Binder edits against a Pseudoalteromonas Rap1a immunity protein domain-containing protein

The target is a Rap1a immunity protein domain-containing protein from Pseudoalteromonas, or possibly one domain of it.

Target sequence: MRVRVIFTLAWLSFHSEAYQPSRLMHFVDDCRSEQHSALRQGCQGYLFGFLDALKLNPPHGVDSQCLQAWNPDTLLAALGKAITQQPELGKQFYYEGINAFIDTQCGARPSS

Starting minibinder: MTVEELYAAASEEDRERLRRLYERLQRVARERMREQYAEQGMPDVPPEIFEEAVKKHVRFMVLALLQQQQ

This is the structural model for those sequences.
Amino acid sequence: MRVRVIFTLAWLSFHSEAYQPSRLMHFVDDCRSEQHSALRQGCQGYLFGFLDALKLNPPHGVDSQCLQAWNPDTLLAALGKAITQQPELGKQFYYEGINAFIDTQCGARPSS
Amino acid sequence: MTVEELYAAASEEDRERLRRLYERLQRVARERMREQYAEQGMPDVPPEIFEEAVKKHVRFMVLALLQQQQ
């Protein structure tokens, strides 16, 4: 509990600015943009860090071997396909949508 | 309550856990950045640029860990 509180305050220090996270559908479009290489590169950097963090500390029920199969390009492609099949996924905040997708792909128990 | 006040109130054991977590994050980030620059054919990137990339990667890892706890 105390570690979680300190970690939460460190998070607030990293994100002191007012912010509205993009929806997953827009996040995927921005991350795959051919016209804005700096935006694409920054997004790939974020996703590399995101995947490294998940591999270091996998969420409960997530298969760590399954996580090793992903890199930013393959993850973005798979998210794009998933949004086409299930548009509701694209309407979530990007981090919520990515976590939900990983749970469905790499969860230890199949979701219904 | 401020981050400094929470850190000062935390037990010595909790503070040590945070230091060890941060050290692990930095080591993972350094290995990742070293791999990426080598893969791009730039193993001799200036240290100032390398350290900035490491800091940015650690920040992304911390963000992802916090996002998992929501």

Every statement about binding here rests on a predicted interface, so structures and outcomes alike are computed rather than measured.

1. Q: In the starting binder, Val62 rests against target Phe14 and Ala64 against target Phe50, both from helix 3. What is the expected binding outcome of Val62Ala with Ala64Leu?
A: Probably greatly diminished binding, and the edits are dropped. The mutant cannot be placed reliably on the target. Leucine may be too bulky for the space beside target Phe50, although this pair alone cannot assign the blame.

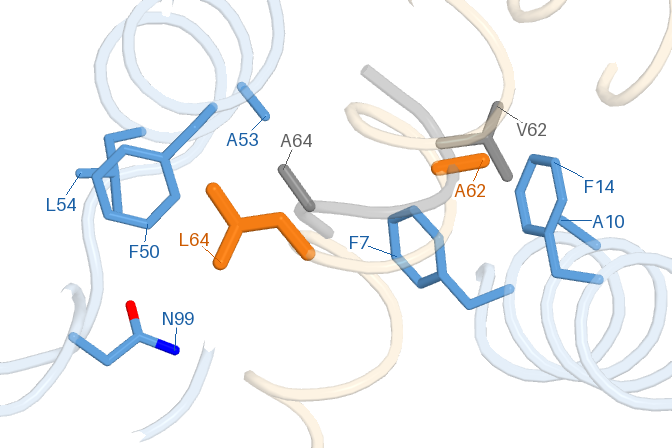
Ala64Leu and Val62Ala near target Phe14, Phe50 and Ala53, with old side chains in gray, new ones in orange and target residues in blue. In every panel, a dashed line is a polar contact in that particular model; a bond that most other predictions lack is treated as absent in the text.

2. Q: Weaker or stronger: the binder with only Val62Ala, which shortens the side chain touching target Phe14?
A: Neither, by prediction, so valine stays. The binder shifts, and its Ala62 meets target Leu12. Since this edit is tolerated alone, the previous loss probably comes from Ala64Leu or from the combination.

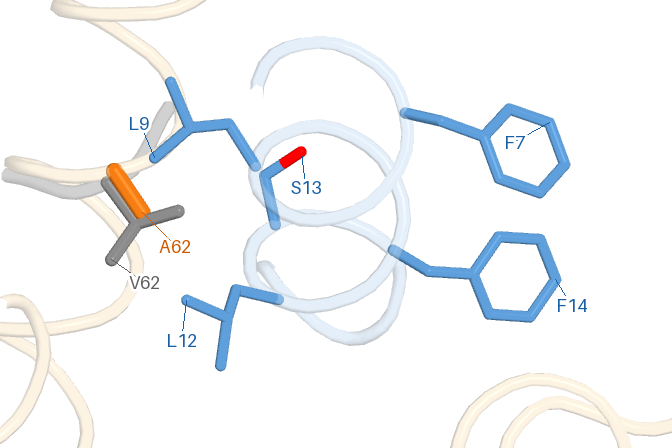
Val62Ala with target Leu12, Ser13 and Phe14.

3. Q: Binder Phe60, in helix 3, lies against target Gly45 and Tyr46. Does the Phe60Glu mutant bind more tightly than the best design so far?
A: No, it is predicted to bind far less tightly and is set aside. No dependable bound structure emerges. Glycine leaves a flat patch on a helix that a ring can cover, and glutamate would likely bury a charge there without a partner.

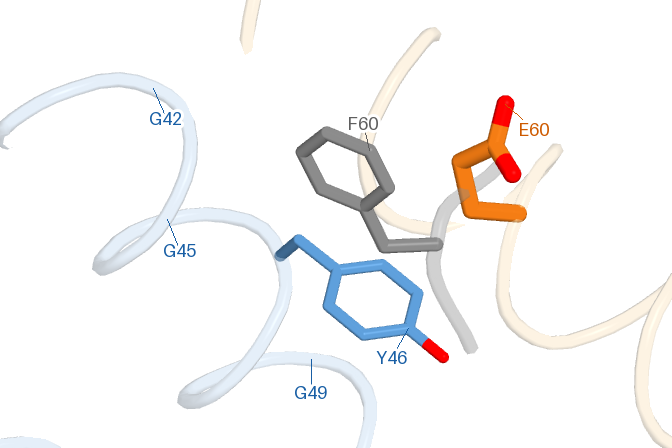
Phe60Glu, laid onto the earlier design's pose, with target Gly42, Gly45, Tyr46 and Gly49.

4. Q: Say the binder takes Val62Leu, enlarging the helix 3 residue next to target Phe14. Gain, loss, or no real change in binding?
A: No real change is predicted, and valine again stays. Leucine touches target Phe7 instead. Alanine, valine and leucine all fare alike, suggesting that this position needs no exact fit.

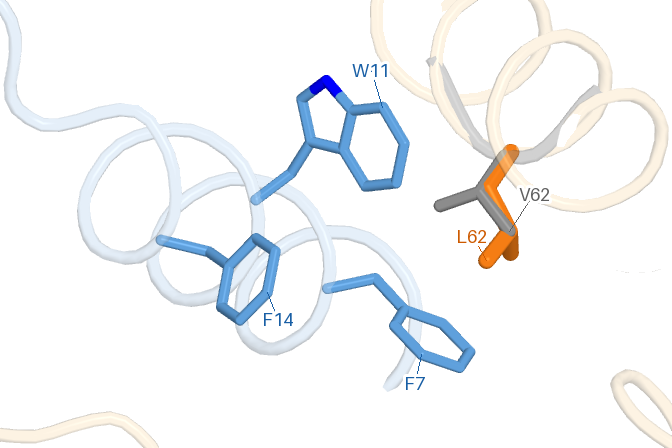
Val62Leu with target Phe7, Trp11 and Phe14.

5. Q: Binder Arg17, in helix 2, has no lasting target contact, while Gln68, in helix 3, touches target Leu54. How would binding shift with Arg17Gln and Gln68Arg?
A: It is predicted to strengthen, and both edits are carried forward. Binder Gln17 touches target Val3. Binder Arg68 lies against target Pro59 and Asn99, hydrogen-bonds to that asparagine and forms a salt bridge with target Asp103. Arginine's reach and charge offer a plausible explanation, but neither edit is tested alone.

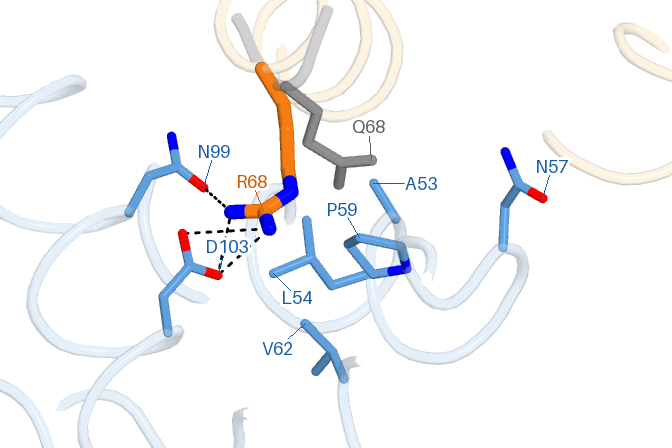
Gln68Arg with target Leu54, Pro59, Asn99 and Asp103.

6. Q: Binder Gln40, in helix 2, makes no consistent contact with the target. What is the expected binding outcome of Gln40Ala?
A: Probably unchanged binding, and the edit is not kept. Alanine finds no partner either. Both residues suit a helix, so the swap presumably disturbs little.

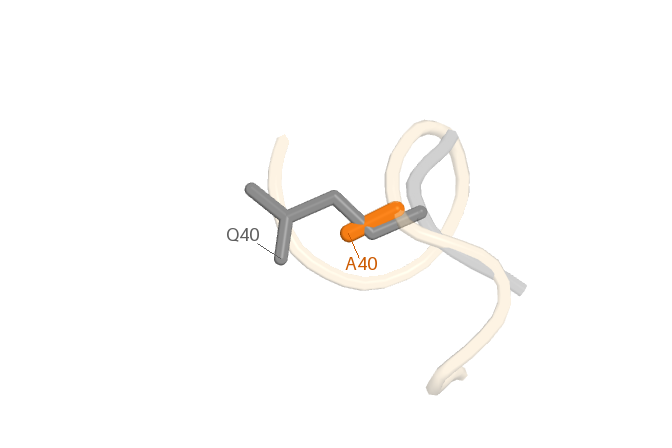
Gln40Ala, with no target residue near enough to draw.

7. Q: Binder Tyr7, in helix 1, has no regular partner on the target. Weaker or stronger: the binder with Tyr7Lys?
A: Stronger, by prediction, and the edit joins the best design so far. Lysine has no regular partner either, so direct contacts do not explain the gain.

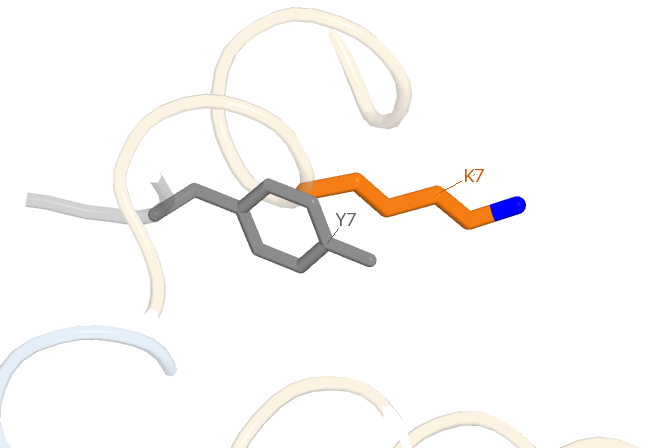
Tyr7Lys, with no target residue close enough to show.

8. Q: With Lys7 now in the binder, its Gln40 still does not engage the target. Does the Gln40Ala mutant bind more tightly than the best design so far?
A: No, it is expected to bind about as tightly, and glutamine stays. Alanine again makes no lasting contact. The same result in two backgrounds suggests that this side chain contributes little.

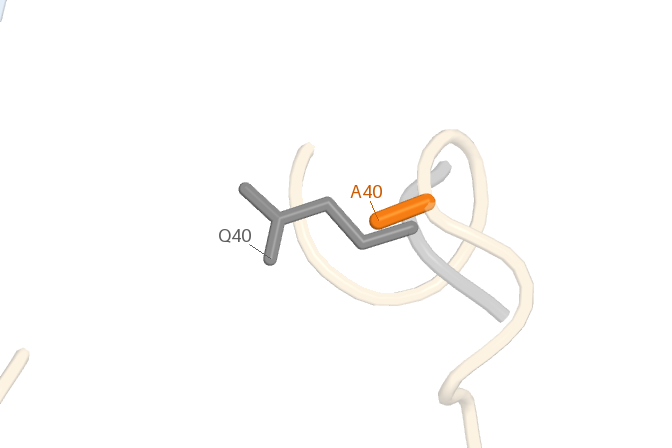
Gln40Ala, with no target residue within drawing range.

9. Q: In binder helix 3, Lys56 has no settled contact and Leu63 leans on target Tyr46. Say we introduce Lys56Glu and Leu63Glu: gain, loss, or no real change?
A: A large predicted loss, so neither is kept. Binder Glu56 has no partner, and Glu63 only grazes target Tyr46. The binder shifts, and its Gln67 stops packing against target Trp11 and Tyr46. A carboxylate probably suits this aromatic patch poorly, though the charge reversal at binder position 56 may also matter.

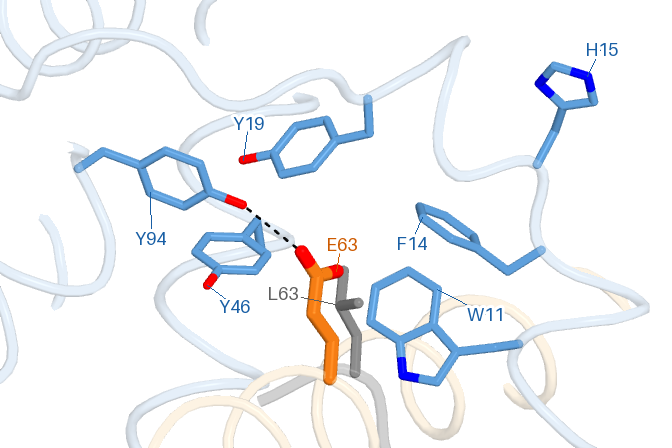
Leu63Glu with target Trp11, Tyr46 and Tyr94.

10. Q: Binder Leu6, in helix 1, touches target Ile6. How would binding shift if the binder took on Leu6Met?
A: It is not expected to shift, and leucine stays. Methionine holds no consistent contact with the target, which suggests that this nonpolar contact from helix 1 is dispensable.

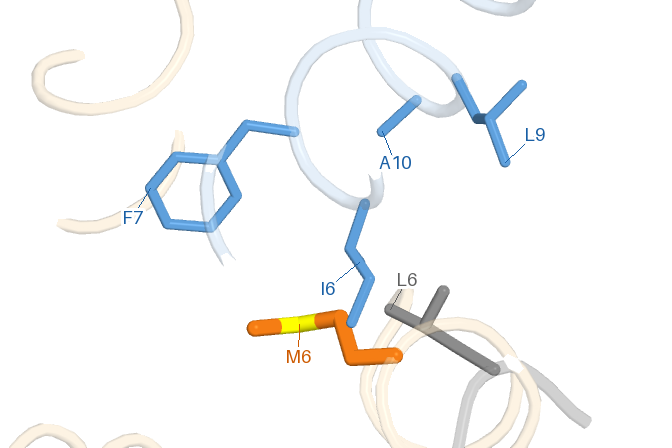
Leu6Met with target Ile6, Phe7, Leu9 and Ala10.

11. Q: Binder Gln36, in helix 2, brushes target Phe48, while Met61, in helix 3, covers target Gly49, Asp52 and Ala53. What is the expected binding outcome of Gln36Tyr with Met61Asn?
A: Probably greatly diminished binding, and both edits are discarded. The binder adopts a different pose. Its Tyr36 touches target Gln44, Phe48 and Pro72, hydrogen-bonding to the glutamine. Its Asn61 touches target Ala53 and hydrogen-bonds to target Asn57. The new bonds may not repay the loss of methionine's nonpolar cover, but the edits cannot be separated.

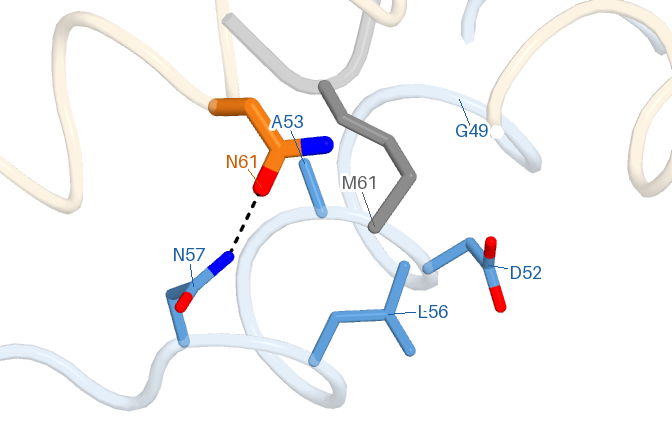
Met61Asn with target Gly49, Asp52, Ala53 and Asn57.

12. Q: Binder Met1, in the opening loop, touches target Leu9, and Gln69, in helix 3, skims target Phe7. Weaker or stronger: the binder with Met1Glu and Gln69Ile?
A: Weaker, by prediction, so the pair is dropped. Binder Ile69 now sits against target Phe7, but the new glutamate has no stable contact, and binder Gln67 loses its packing against target Tyr46. Those losses may outweigh the added contact, and either edit could be responsible.

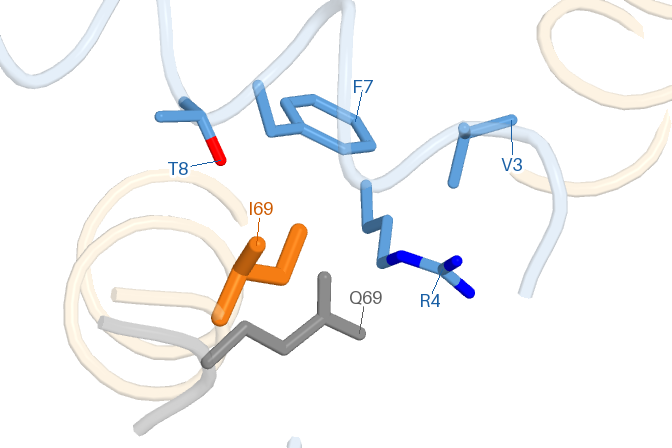
Gln69Ile with target Val3, Arg4, Phe7 and Thr8.

13. Q: Binder Arg68 touches target Pro59, hydrogen-bonds to target Asn99 and pairs with target Asp103. Does the Arg68Glu mutant bind more tightly than the best design so far?
A: No, far less tightly in the prediction, so arginine stays. The mutant has no trustworthy placement on the target. Glutamate cannot keep the salt bridge and would probably be repelled by target Asp103, as well as lacking arginine's reach.

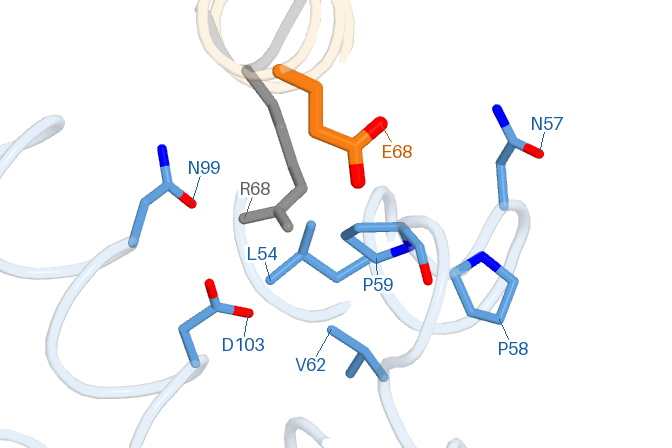
Arg68Glu with target Pro59, Asn99 and Asp103.

14. Q: Binder Val28, in helix 2, sits against target Asp52 and Leu56, and binder Gln69 just reaches target Phe7. Say we introduce Val28Ile and Gln69Phe: gain, loss, or no real change?
A: A large predicted loss, and neither edit is retained. Isoleucine keeps valine's partners, the new phenylalanine finds no steady one, and binder Leu18 parts from target Phe7. Extra bulk at either site may be unwelcome, but the contacts do not explain so large a drop.

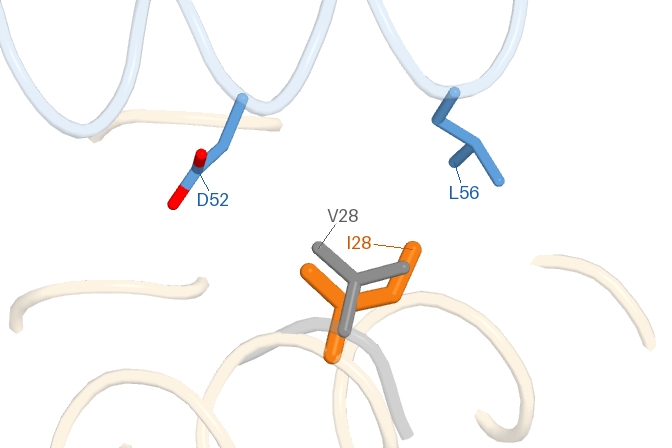
Val28Ile with target Asp52 and Leu56.

15. Q: Binder Gln67, in helix 3, nestles among target Trp11, Tyr46 and Tyr95 and hydrogen-bonds to target Tyr46 and Tyr94. How would binding shift with Gln67Trp?
A: It is predicted to weaken sharply, and glutamine stays. The complex cannot be modelled with confidence. Glutamine's slim amide both donates and accepts hydrogen bonds, whereas tryptophan probably cannot reproduce that pattern and may crowd the surrounding rings.

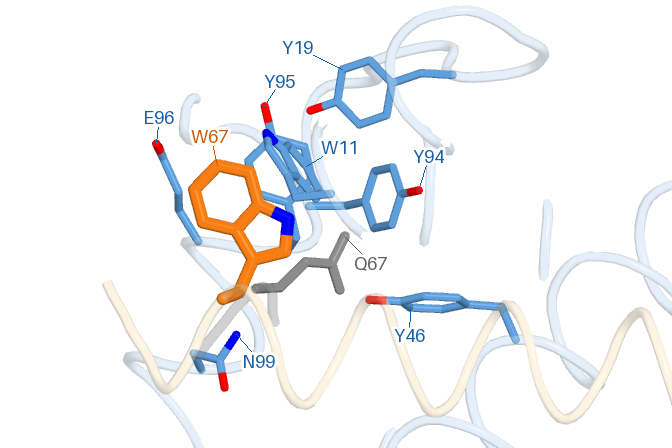
Gln67Trp with target Trp11, Tyr46, Tyr94 and Tyr95.

16. Q: Binder Arg24, in helix 2, lies against target Leu56. What is the expected binding outcome of Arg24Tyr?
A: Probably much diminished binding, so the edit is left out. Tyrosine still touches target Leu56, but the pose moves. Binder Leu25 loses that leucine, and binder Val28 loses target Asp52, which gains packing from binder Arg32 and His57. A rigid ring may seat helix 2 less well than flexible arginine does.

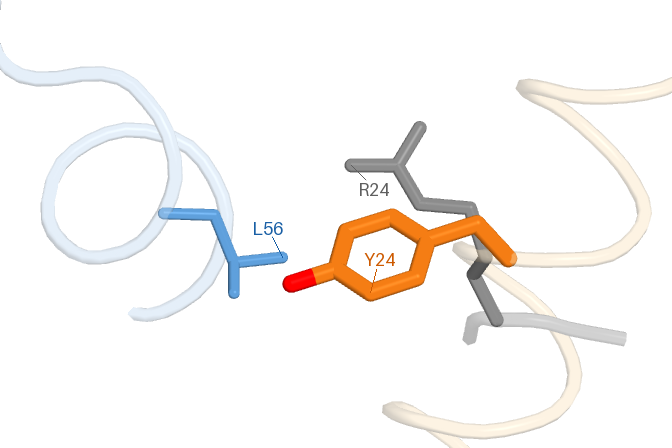
Arg24Tyr with target Leu56.

17. Q: Weaker or stronger: the binder with Phe60Gly, which removes the ring lying on target Gly45 and Tyr46?
A: Weaker, by prediction, and phenylalanine stays. Glycine makes only glancing contact with target Tyr46, Gly49 and Phe50. The binder shifts, its Glu13 gaining a salt bridge to target Arg2 while its Arg24 and Leu25 leave target Leu56. The loss is milder than with Phe60Glu, suggesting that removing the ring is costly and putting a negative charge there costs more.

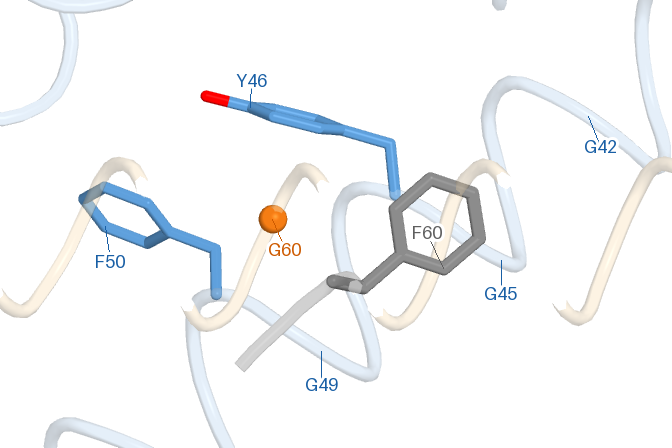
Phe60Gly with target Gly45, Tyr46, Gly49 and Phe50.

18. Q: Binder Glu23, in helix 2, has no persistent target contact. Does the Glu23Pro mutant bind more tightly than the best design so far?
A: Yes, it is predicted to bind far more tightly, and the edit is kept. Proline has no persistent contact either, but the pose shifts. Binder Leu21 meets target Asn57, binder Arg32 is no longer near the like charge of target Lys55, and binder Leu18 and Leu66 leave target Phe7. Proline usually disrupts helices, and here it may reshape helix 2 in a way that improves the fit.

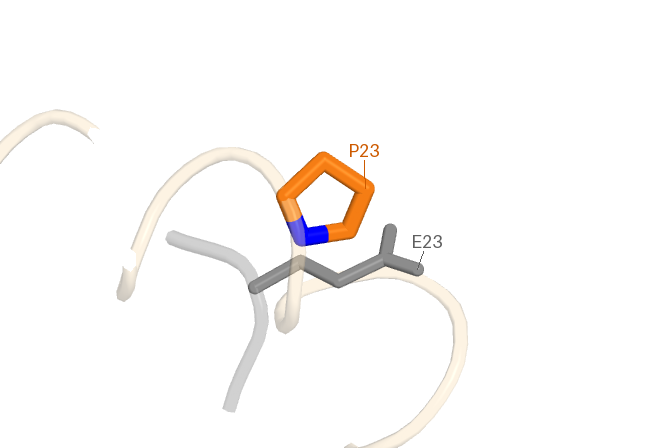
Glu23Pro, with no target residue near enough to appear.

19. Q: Binder Met1 now has no stable contact, while Arg68 still engages target Pro59, Asn99 and Asp103. Say we introduce Met1Lys and Arg68Lys: gain, loss, or no real change?
A: A large predicted loss, so both are rejected. Binder Lys68 keeps the packing and salt bridge but lacks the hydrogen bond to target Asn99. Binder Lys1 makes a backbone hydrogen bond with target Gln20, and a shift brings binder Met33, Gln36 and Tyr37 onto target Phe14. Positive charge alone may not suffice at binder position 68, although Met1Lys could also cause the loss.

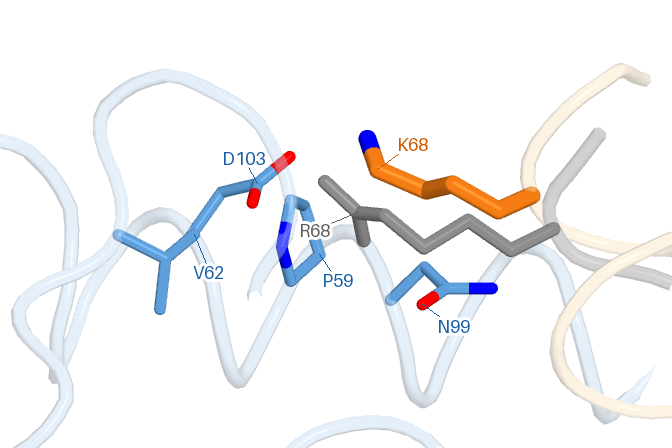
Arg68Lys with target Pro59, Val62, Asn99 and Asp103.

The best design overall carries Tyr7Lys, Arg17Gln, Glu23Pro and Gln68Arg. It has a confidently modelled interface and is predicted to bind far better than the start.

Final sequence: MTVEELKAAASEEDREQLRRLYPRLQRVARERMREQYAEQGMPDVPPEIFEEAVKKHVRFMVLALLQRQQ

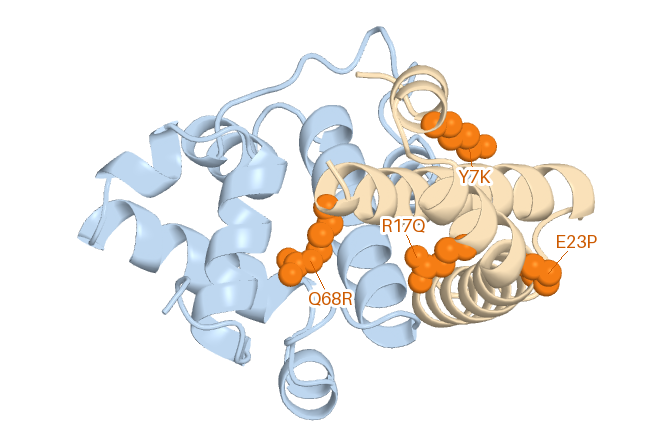
The whole final complex, with the target in pale blue, the binder in pale orange and side chains that differ from the start as orange spheres.

Against this target, the predictions favor an interface carried by binder helices 2 and 3. In helix 3, they favor an aromatic ring at position 60 over target Gly45 and Tyr46, glutamine at 67 bonding to target Tyr46 and Tyr94, and arginine at 68 reaching target Asn99 and Asp103. Paired edits suggest, less firmly, a small residue at 64 against target Phe50 and nonpolar side chains at 61 and 63.

In helix 2, the modelled binder sets Arg24, Leu25 and Val28 against target Leu56. Target Asp52 takes a salt bridge from binder Arg32 and a hydrogen bond from binder His57 in helix 3, though neither binder residue is tested by an edit. Lysine at binder position 7 and proline at 23 are favored without steady contacts of their own, while positions 6, 40 and 62 tolerate the edits tried singly.

The predictions argue against glutamate at binder positions 60 and 68, and possibly 63, as well as glycine at 60, tyrosine at 24 and tryptophan at 67.